# Swapping side chains on a minibinder for an archaeal protein

The target is an archaeal polymerase nucleotidyl transferase domain-containing protein.

Target sequence: MGIPSKEESVLELFFNEPTRHWHFHTIAESAGASDVAVDKWLKKNASGKLIKRIKPKGKMPYYIANWDNHQYHSAKRVFALNKLHESGLLGKLQSLDHAKAVVVFGSFARSDWHTGSDVDVFVLGDPGDLGSGTLWKGLGLGGKSREVSVHNYPTIGDARNIHSGLMKNVVKGFFVKGNIYDIAEVAA

Starting minibinder: MLEKLSKMSKKELRKYGKDKIKELKKIKNGRERLLALQQFIQLTQEFDELVDVLFEHFKEFAKAAKKQ

Modelled complex:
């Protein structure tokens, strides 16, 4: 079951390209869905305040992400977490037996990611066969890949020089292995 | 609480953060205090000015938790 539903296929367009002015026919083509299905899901998503329909004077209507509404951001965070799970990345990260802490952070752990965003991963310890530039299938639009950007510090000693901006983002992140006390050992 | 924060100016968010730090320092257990700081940072992560103030104290809280 690696193919998203037509509902998901429509909605993920707005998650991946949140500033794009989407016209109806382009949505239907991109989602691979019939006009009837696309219309149904656009109405549902607009009613749920995830997207907006805009009709400029003298121009075709377009649809756009409802960026200013917290429902859009909440749905987007849930969607990203589901993709981490369904793609197998979460299971892979949990399997790193020689990593003391593993944290997914950055835009993908928040709601400000887009089609070009990497998945940022902090690893204190051994990242196994994961390295910067790893492409992970199922995280991108339509089940395509995203780059996994690995920020690895093999030992606590290596991590003591970590930039404070990176540490702030890791503290905010989604801990897959370890907890804040493992990070406190580094930051102290 | 998040609706209240969304209405604050940058100056008000900084003051709120400083007040929150004083409140958190009343927690006696160093490990509990560090966890509370992290949880509040995560809860309020969309408010940059507030998070910046909270994170300025992270090393201090982390050192106290390590002694526990």
């Amino acid at each position: 079951m690696g193919i998203p539903s037509k509902e998901e296929s429509v909605l993920e367009l707005f998650f991946n390209e949140p500033t794009r002015h989407w016209h109806f026919h382009t949505i239907a083509e991109s989602a691979g869905a019939s006009d009837v299905a696309v219309d149904k899901w656009l109405k549902k998503n607009a009613s749920g305040k995830l997207i907006k329909r805009i009709k400029p004077k003298g121009k075709m209507p377009y649809y756009i992400a409802n960026w200013d509404n917290h429902q859009y951001h909440s749905a987007k965070r849930v969607f990203a977490l589901n993709k981490l799970h369904e793609s197998g990345l979460l299971g892979k990260l949990q399997s790193l037996d020689h990593a003391k802490a593993v944290v997914v952070f950055g835009s993908f752990a928040r709601s400000d990611w887009h089609t070009g965003s990497d998945v940022d991963v902090f690893v204190l310890g051994d990242p196994g066969d994961l390295g910067s530039g790893t492409l992970w299938k199922g995280l991108g639009l339509g089940g395509k890949s995203r780059e996994v950007s690995v920020h690895n510090y093999p030992t606590i000693g290596d991590a003591r020089n970590i930039h404070s901006g990176l540490m702030k983002n890791v503290v905010k992140g989604f801990f897959v292995k370890g907890n804040i006390y493992d990070i406190a050992e580094v930051a102290a | 609480m998040l609706e209240k924060l969304s209405k604050m100016s940058k100056k008000e968010l900084r003051k709120y953060g400083k007040d929150k730090i004083k409140e958190l320092k009343k927690i006696k257990n160093g490990r509990e205090r560090l966890l509370a700081l992290q949880q509040f940072i995560q809860l309020t992560q969309e408010f940059d000015e507030l998070v910046d103030v909270l994170f300025e104290h992270f090393k201090e809280f982390a050192k106290a938790a390590k002694k526990q």

Every structure and binding verdict here comes from prediction, and none has been measured.

## Gln42→Leu and Phe55→Tyr

Q: Would a binder with Gln42→Leu and Phe55→Tyr lose grip on the target?

A: Yes, its predicted grip loosens greatly, so the starting design stays. In the binder's third helix, Gln42 hydrogen-bonds to the backbone of target Gly173. In the fourth, Phe55 rests against target Ser164, Met167, Lys168 and Val171. The mutant cannot be placed reliably. Leucine cannot make that side-chain bond, and tyrosine's hydroxyl may suit a greasy patch poorly.

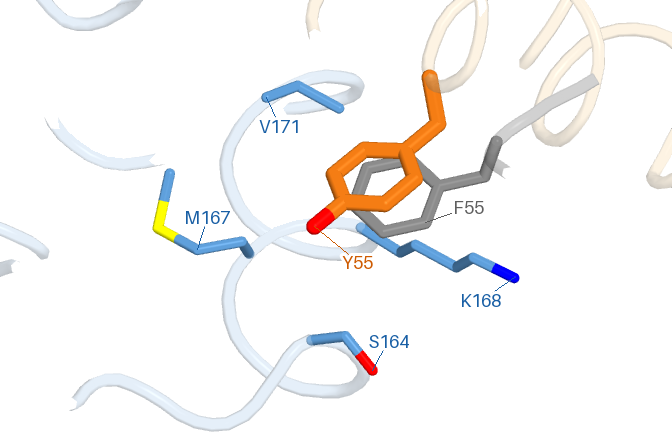
Phe55→Tyr, with the old side chain gray, the new one orange, and target Ser164, Met167, Lys168 and Val171 blue. Dashes in these pictures mark polar contacts in a single prediction; a bond that most other predictions lack is treated as absent in the text.

## Gln38→Met and Gln45→Met

Q: Which way do Gln38→Met and Gln45→Met shift affinity?

A: Neither way: predicted affinity is about the same, and the swaps are not kept. In the binder's third helix, Met38 trades glutamine's hydrogen bond to the target's Val171 backbone for nonpolar contact with that residue. In a binder loop, Met45 leans on target Arg110, which glutamine only grazes. Binder Glu46 gains a hydrogen bond to target His70, while binder Val51 leaves target Lys168. Gains and losses may cancel.

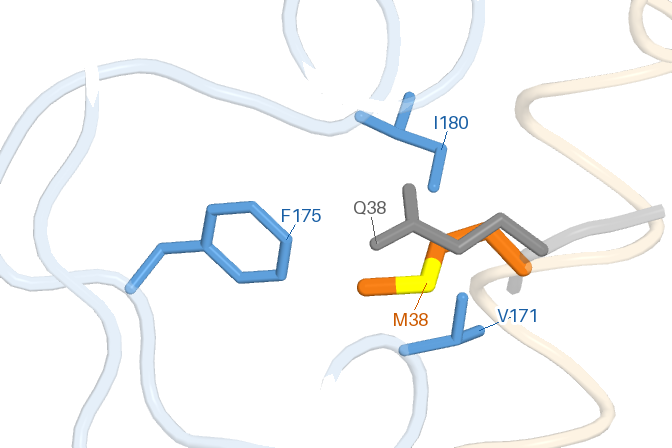
Gln38→Met beside target Val171, Phe175 and Ile180.

## Leu34→Glu and Lys63→Ser

Q: Do Leu34→Glu and Lys63→Ser enhance binding?

A: No, they sharply reduce predicted binding and are dropped. The binder's Leu34, on helix three, lies against target Ile180 and Tyr181, and its Lys63, on helix four, meets target Ala188. No dependable complex emerges. Putting a charge against hydrophobic side chains is a plausible cost, though the serine may contribute.

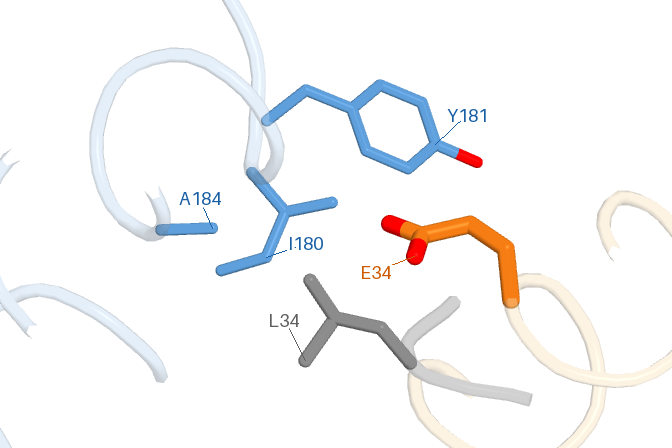
Leu34→Glu, overlaid on the earlier pose, near target Ile180, Tyr181 and Ala184.

## Leu34→Lys and Gln42→Glu

Q: Do Leu34→Lys and Gln42→Glu tend to improve or spoil binding?

A: They are predicted to spoil it badly, and neither stays. The mutant's position is uncertain, but lysine would bring a charge to target Ile180 and Tyr181. Glutamate, although shaped like glutamine, cannot donate a hydrogen bond to the target's Gly173 backbone.

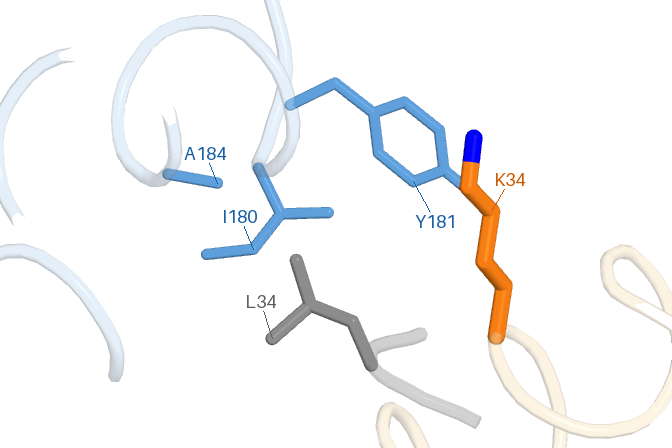
Leu34→Lys, overlaid on the earlier pose, near target Ile180, Tyr181 and Ala184.

## Val51→Trp and Phe55→His

Q: Do Val51→Trp and Phe55→His help or hurt?

A: They hurt predicted binding severely and are discarded. Both original residues sit on the binder's fourth helix and touch target Lys168. The mutant has no convincing docked arrangement. Tryptophan may be too bulky here, and the smaller, more polar histidine may cover target Met167 and Val171 poorly.

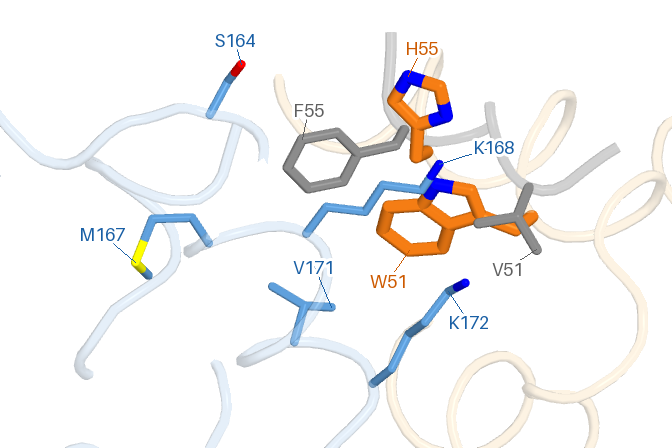
Val51→Trp and Phe55→His with target Met167, Lys168, Val171 and Lys172.

## Gln38→Leu and Gln42→Met

Q: Would a mutant with Gln38→Leu and Gln42→Met lose grip?

A: Yes, its modelled grip is far looser, and it is set aside. The binder's glutamines hydrogen-bond to the target backbone at Val171 and Gly173, a job these nonpolar replacements cannot take over. Their own contacts are unresolved. Since the earlier Met38 mutant gives up the Val171 bond without net harm, suspicion leans toward position 42 or leucine's branched shape.

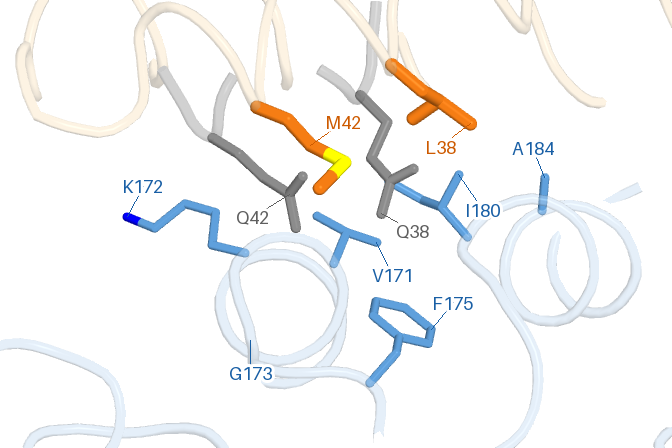
Gln38→Leu and Gln42→Met near target Val171, Lys172, Gly173 and Ile180.

## Gln45→Tyr and Phe55→Asp

Q: In which direction do Gln45→Tyr and Phe55→Asp move affinity?

A: Steeply downward, by prediction, so the starting design remains. Binder Gln45 only brushes target Arg77, Arg110 and Lys172, leaving little to lose there. Aspartate, however, replaces the ring covering target Met167 and Val171 with a short, charged group. That seems the likelier problem, though there is no trustworthy complex to inspect.

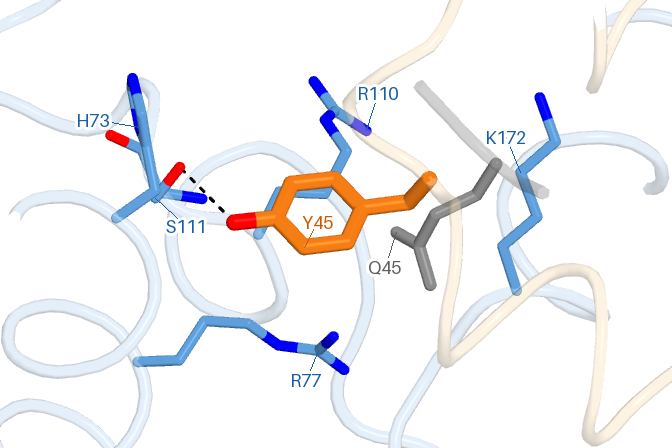
Gln45→Tyr among target His73, Arg77, Arg110, Ser111 and Lys172.

## Asp52→Ile and Ala62→Ser

Q: Does pairing Asp52→Ile with Ala62→Ser enhance binding?

A: No, computed binding is essentially unaltered, and the pair is not adopted. On the binder's fourth helix, Ile52 forfeits aspartate's salt bridge to target Lys168 and hardly reaches it. Binder Ser62 retains alanine's contact with target Ala184 and adds Ala188. Either the salt bridge is worth little, as is common on wet surfaces, or the new contact compensates.

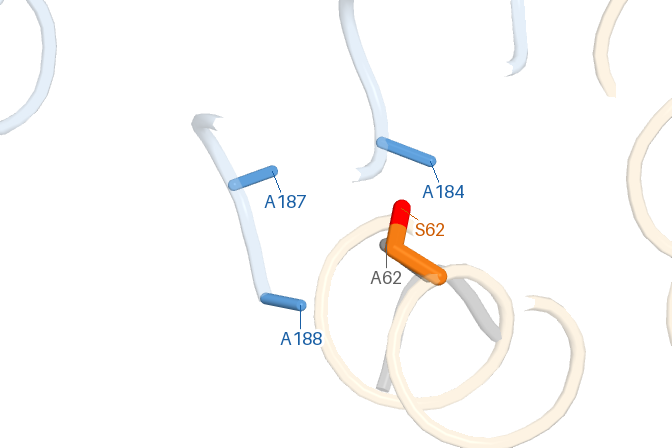
Ala62→Ser beside target Ala184, Ala187 and Ala188.

## Ile41→Trp and Phe58→Leu

Q: Are Ile41→Trp and Phe58→Leu likely to improve binding or spoil it?

A: They are expected to spoil it greatly and are left behind. Binder Ile41, on helix three, touches target Lys172. Binder Phe58, on helix four, nestles among target Val171, Ile180, Ile183 and Ala187. The mutant finds no clear seat, perhaps because leucine underfills that hydrophobic patch or tryptophan crowds its neighbours.

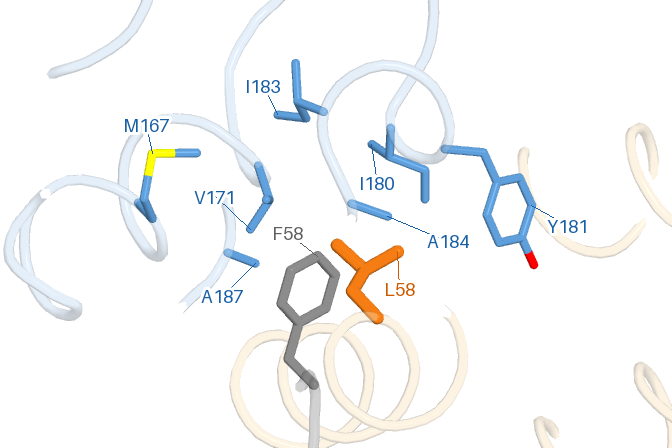
Phe58→Leu among target Val171, Ile180, Ile183 and Ala187.

## Leu34→Tyr and Lys63→Leu

Q: Do Leu34→Tyr and Lys63→Leu help or hurt?

A: They hurt predicted binding and are not retained. It is unclear what becomes of the old contacts with target Ile180, Tyr181 and Ala188. The setback is smaller than with a charge at binder position 34, possibly because tyrosine preserves some hydrophobic surface, but the partner swaps differ too.

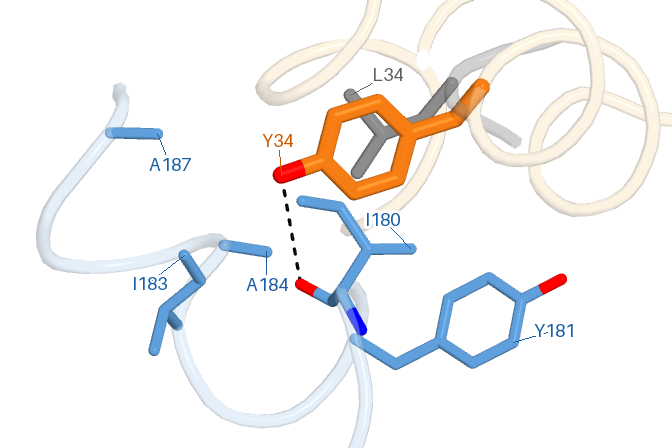
Leu34→Tyr near target Ile180, Tyr181, Ile183 and Ala184.

## Arg31→Tyr and Leu34→Glu

Q: Would Arg31→Tyr and Leu34→Glu loosen the binder's grip?

A: Yes, the computed grip weakens drastically, and both are dropped. Arg31, on the binder's third helix, lies along target Tyr181 and hydrogen-bonds to it through its own backbone. The mutant's contacts cannot be read with confidence. Glu34 again accompanies a large loss, suggesting that charge is unwelcome beside target Ile180.

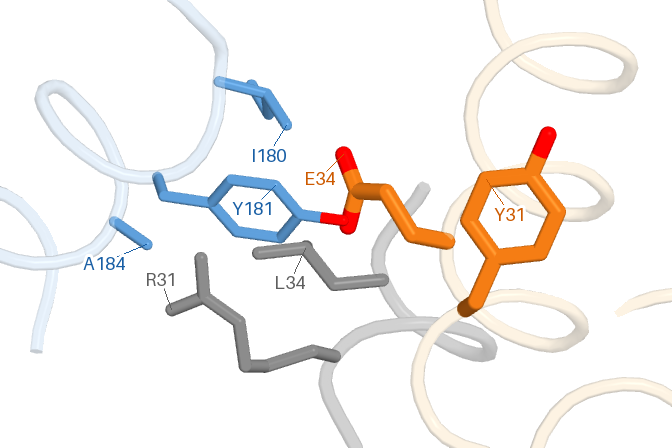
Arg31→Tyr and Leu34→Glu, overlaid on the earlier pose, near target Ile180, Tyr181 and Ala184.

## Arg31→Val and Ile41→Tyr

Q: Where does affinity go with Arg31→Val and Ile41→Tyr?

A: Far down, in the prediction, so neither swap is kept. The original residues touch target Tyr181 and Lys172, respectively, while the mutant lacks a credible fit. Valine offers less reach and favors helices less than arginine, and tyrosine, like tryptophan before it, may be too large for binder position 41.

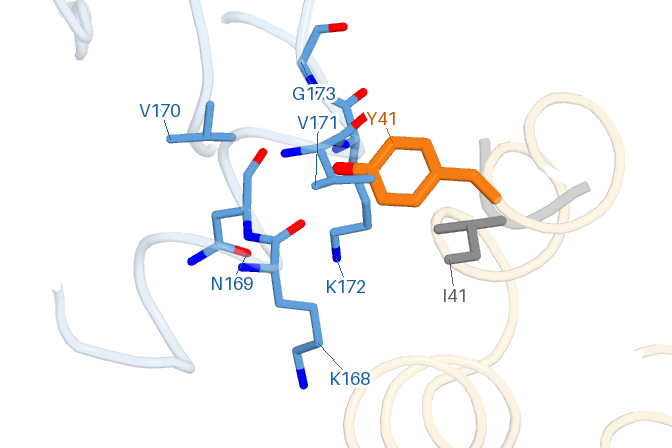
Ile41→Tyr, overlaid on the earlier pose, beside target Lys168 through Gly173.

## Arg31→Ile and Gln42→Glu

Q: Do Arg31→Ile and Gln42→Glu strengthen binding?

A: No, modelled binding is much weaker, and the starting design stands. With no reliable placement, the cause is open. Isoleucine may fit target Tyr181 less well than arginine's long chain, while glutamate again removes the amide that bonds to target Gly173.

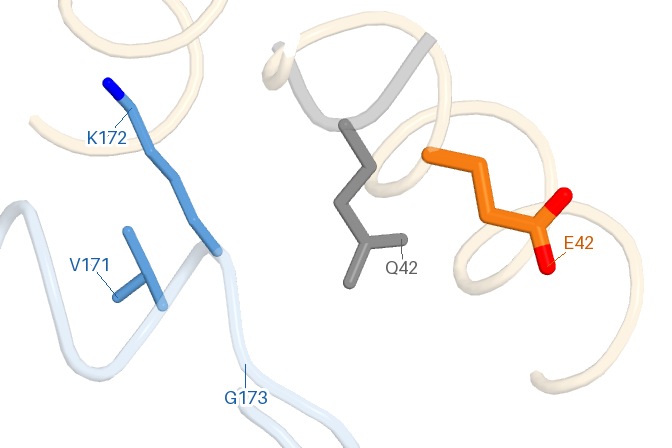
Gln42→Glu beside target Val171, Lys172 and Gly173.

## Arg31→Tyr and Gln45→Tyr

Q: Does combining Arg31→Tyr and Gln45→Tyr tend to improve or spoil binding?

A: It tends to spoil predicted binding, and the pair is passed over. Binder Tyr31 still touches target Tyr181 but loses the backbone hydrogen bond. Binder Tyr45 settles against target Arg77 and Arg110 and hydrogen-bonds to Ser111, well beyond glutamine's glancing contact. Binder Ile41 and Lys59 also pick up target Val171 and Ala187, respectively. These gains do not explain the decline, though the cost at position 31 may outweigh them.

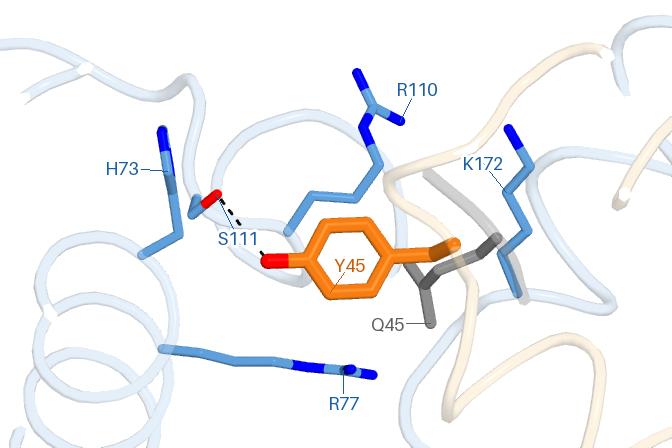
Gln45→Tyr with target His73, Arg77, Arg110, Ser111 and Lys172.

## Leu34→Val and Asp52→Gly

Q: Do Leu34→Val and Asp52→Gly help or hurt?

A: They hurt predicted binding heavily and are discarded. No firm binding mode appears. Valine is hydrophobic but may be too short to reach target Ile180 and Tyr181. Glycine removes the salt bridge to target Lys168, as the tolerated Ile52 mutant does, but its flexibility could also unsettle the binder's helix.

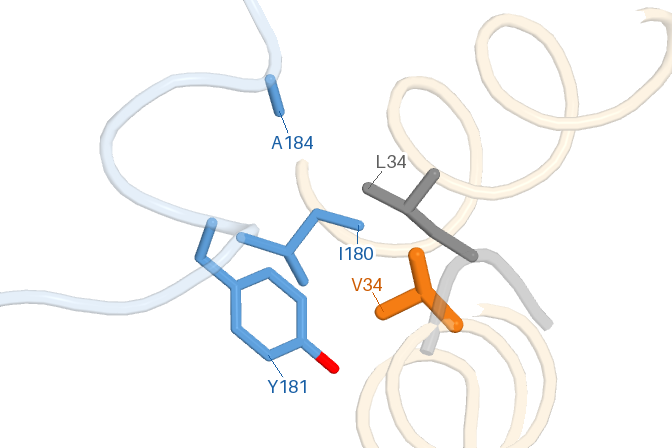
Leu34→Val near target Ile180, Tyr181 and Ala184.

## Gln42→Tyr and Phe55→Val

Q: Would the binder lose grip with Gln42→Tyr and Phe55→Val?

A: Yes, a great deal by prediction, so the start is still the best design so far. The new geometry is uncertain. Tyrosine probably cannot reproduce glutamine's bond to target Gly173, and valine offers target Met167 and Val171 much less surface than phenylalanine.

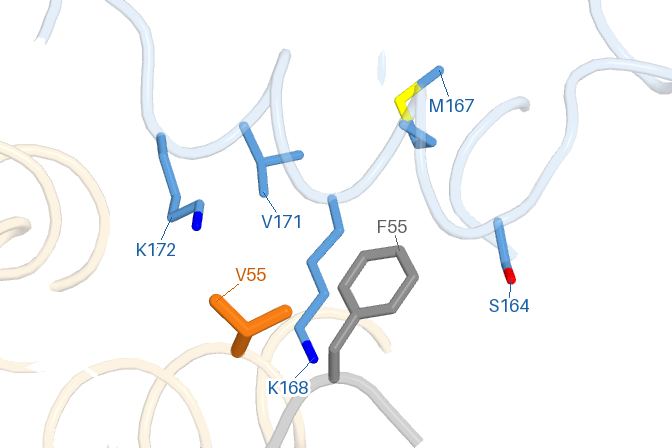
Phe55→Val near target Ser164, Met167, Lys168 and Val171.

## Gln45→Tyr and Glu46→Gln

Q: Which way do Gln45→Tyr and Glu46→Gln shift affinity?

A: Upward: predicted affinity rises greatly, and this mutant becomes the best design so far. Before the swaps, these binder loop residues make little steady contact. Now Tyr45 lies against target Arg77, Arg110 and Ser111, hydrogen-bonding to Ser111 and the His73 backbone. Binder Gln46 touches target His70 and His73 and hydrogen-bonds to Ser74 and the His70 backbone.

Elsewhere in the binder, Leu2 reaches target His70, Ile41 shifts from target Lys172 to Val171, and the Gln42 backbone bonds to target Arg77.

An aromatic ring suits arginine's flat face, and glutamine can donate hydrogen bonds where glutamate cannot. Tyr45 also appears in losing mutants and Gln46 is never tried alone, so the credit belongs to the pair.

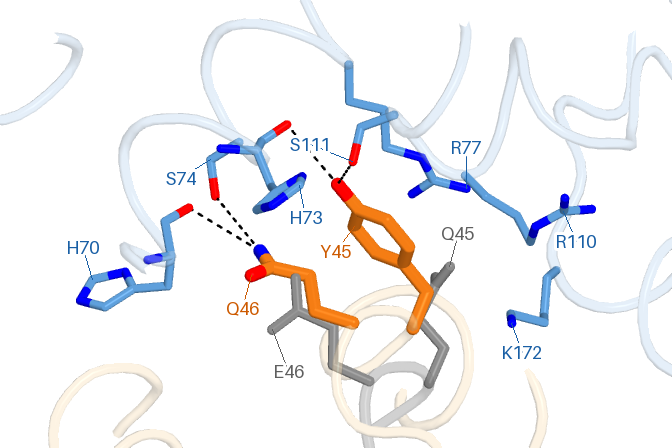
Gln45→Tyr and Glu46→Gln among target His70, His73, Ser74, Arg77, Arg110 and Ser111.

## Gln38→His and Lys66→Met

Q: Do Gln38→His and Lys66→Met enhance binding over the best design so far?

A: Yes, they enhance predicted binding and join Tyr45 and Gln46. Binder His38 preserves the bond to the target's Val171 backbone and the Ile180 contact, while also pressing against Val171 and Phe175. On the binder's fourth helix, Lys66 sits near the like charge of target Arg160. Methionine removes that pairing, keeps contact with target Ala188 and adds Tyr181, Ala184 and Glu185.

Target Lys172 loses its packing with binder Gln42 but gains Val51 and a bond to the Tyr45 backbone, and binder Phe58 reaches target Met167. Closer packing and less repulsion may both contribute.

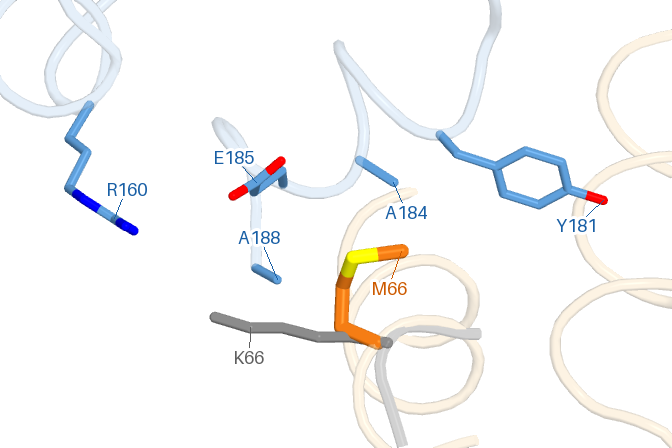
Lys66→Met near target Arg160, Tyr181, Ala184, Glu185 and Ala188.

## The design with Gln38→His, Gln45→Tyr, Glu46→Gln and Lys66→Met

The best design overall carries these four swaps and is predicted to bind far better than the start.

Final sequence: MLEKLSKMSKKELRKYGKDKIKELKKIKNGRERLLALHQFIQLTYQFDELVDVLFEHFKEFAKAAMKQ

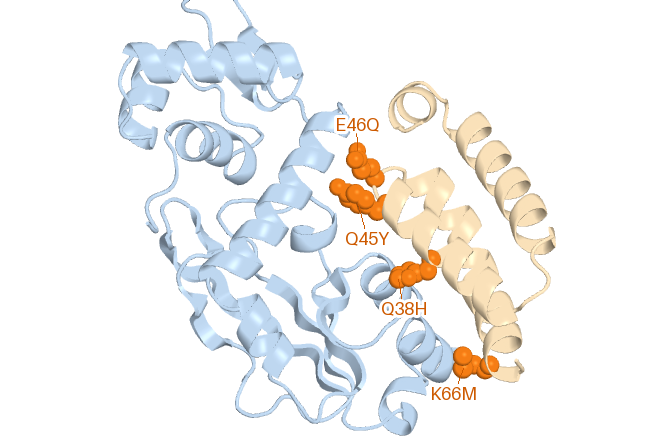
The final complex, with the target pale blue, the binder pale orange and the swapped side chains as orange spheres.

## What this target wants

The predictions favor hydrophobic binder residues over the target's Met167, Val171, Ile180 and Tyr181: leucine at 34, isoleucine at 41 and phenylalanine at 55 and 58. Beside them, they favor side chains that can hydrogen-bond to the target backbone, with glutamine at 42 and histidine at 38, and they favor keeping binder Arg31 against target Tyr181.

The modelled gains come largely from underused positions. In the binder loop, tyrosine at 45 with glutamine at 46 engages the target's polar patch around His70, Arg77 and Ser111. Neutral methionine at binder position 66, introduced with His38, suits the target's last helix. Binder positions 52 and 62 look more forgiving.

Because every mutant pairs two swaps, single-position lessons remain inferences. Still, the predictions argue against charge at binder positions 34 and 55, smaller or more polar replacements for the two phenylalanines, bulky rings at 41, and giving up the amide at 42.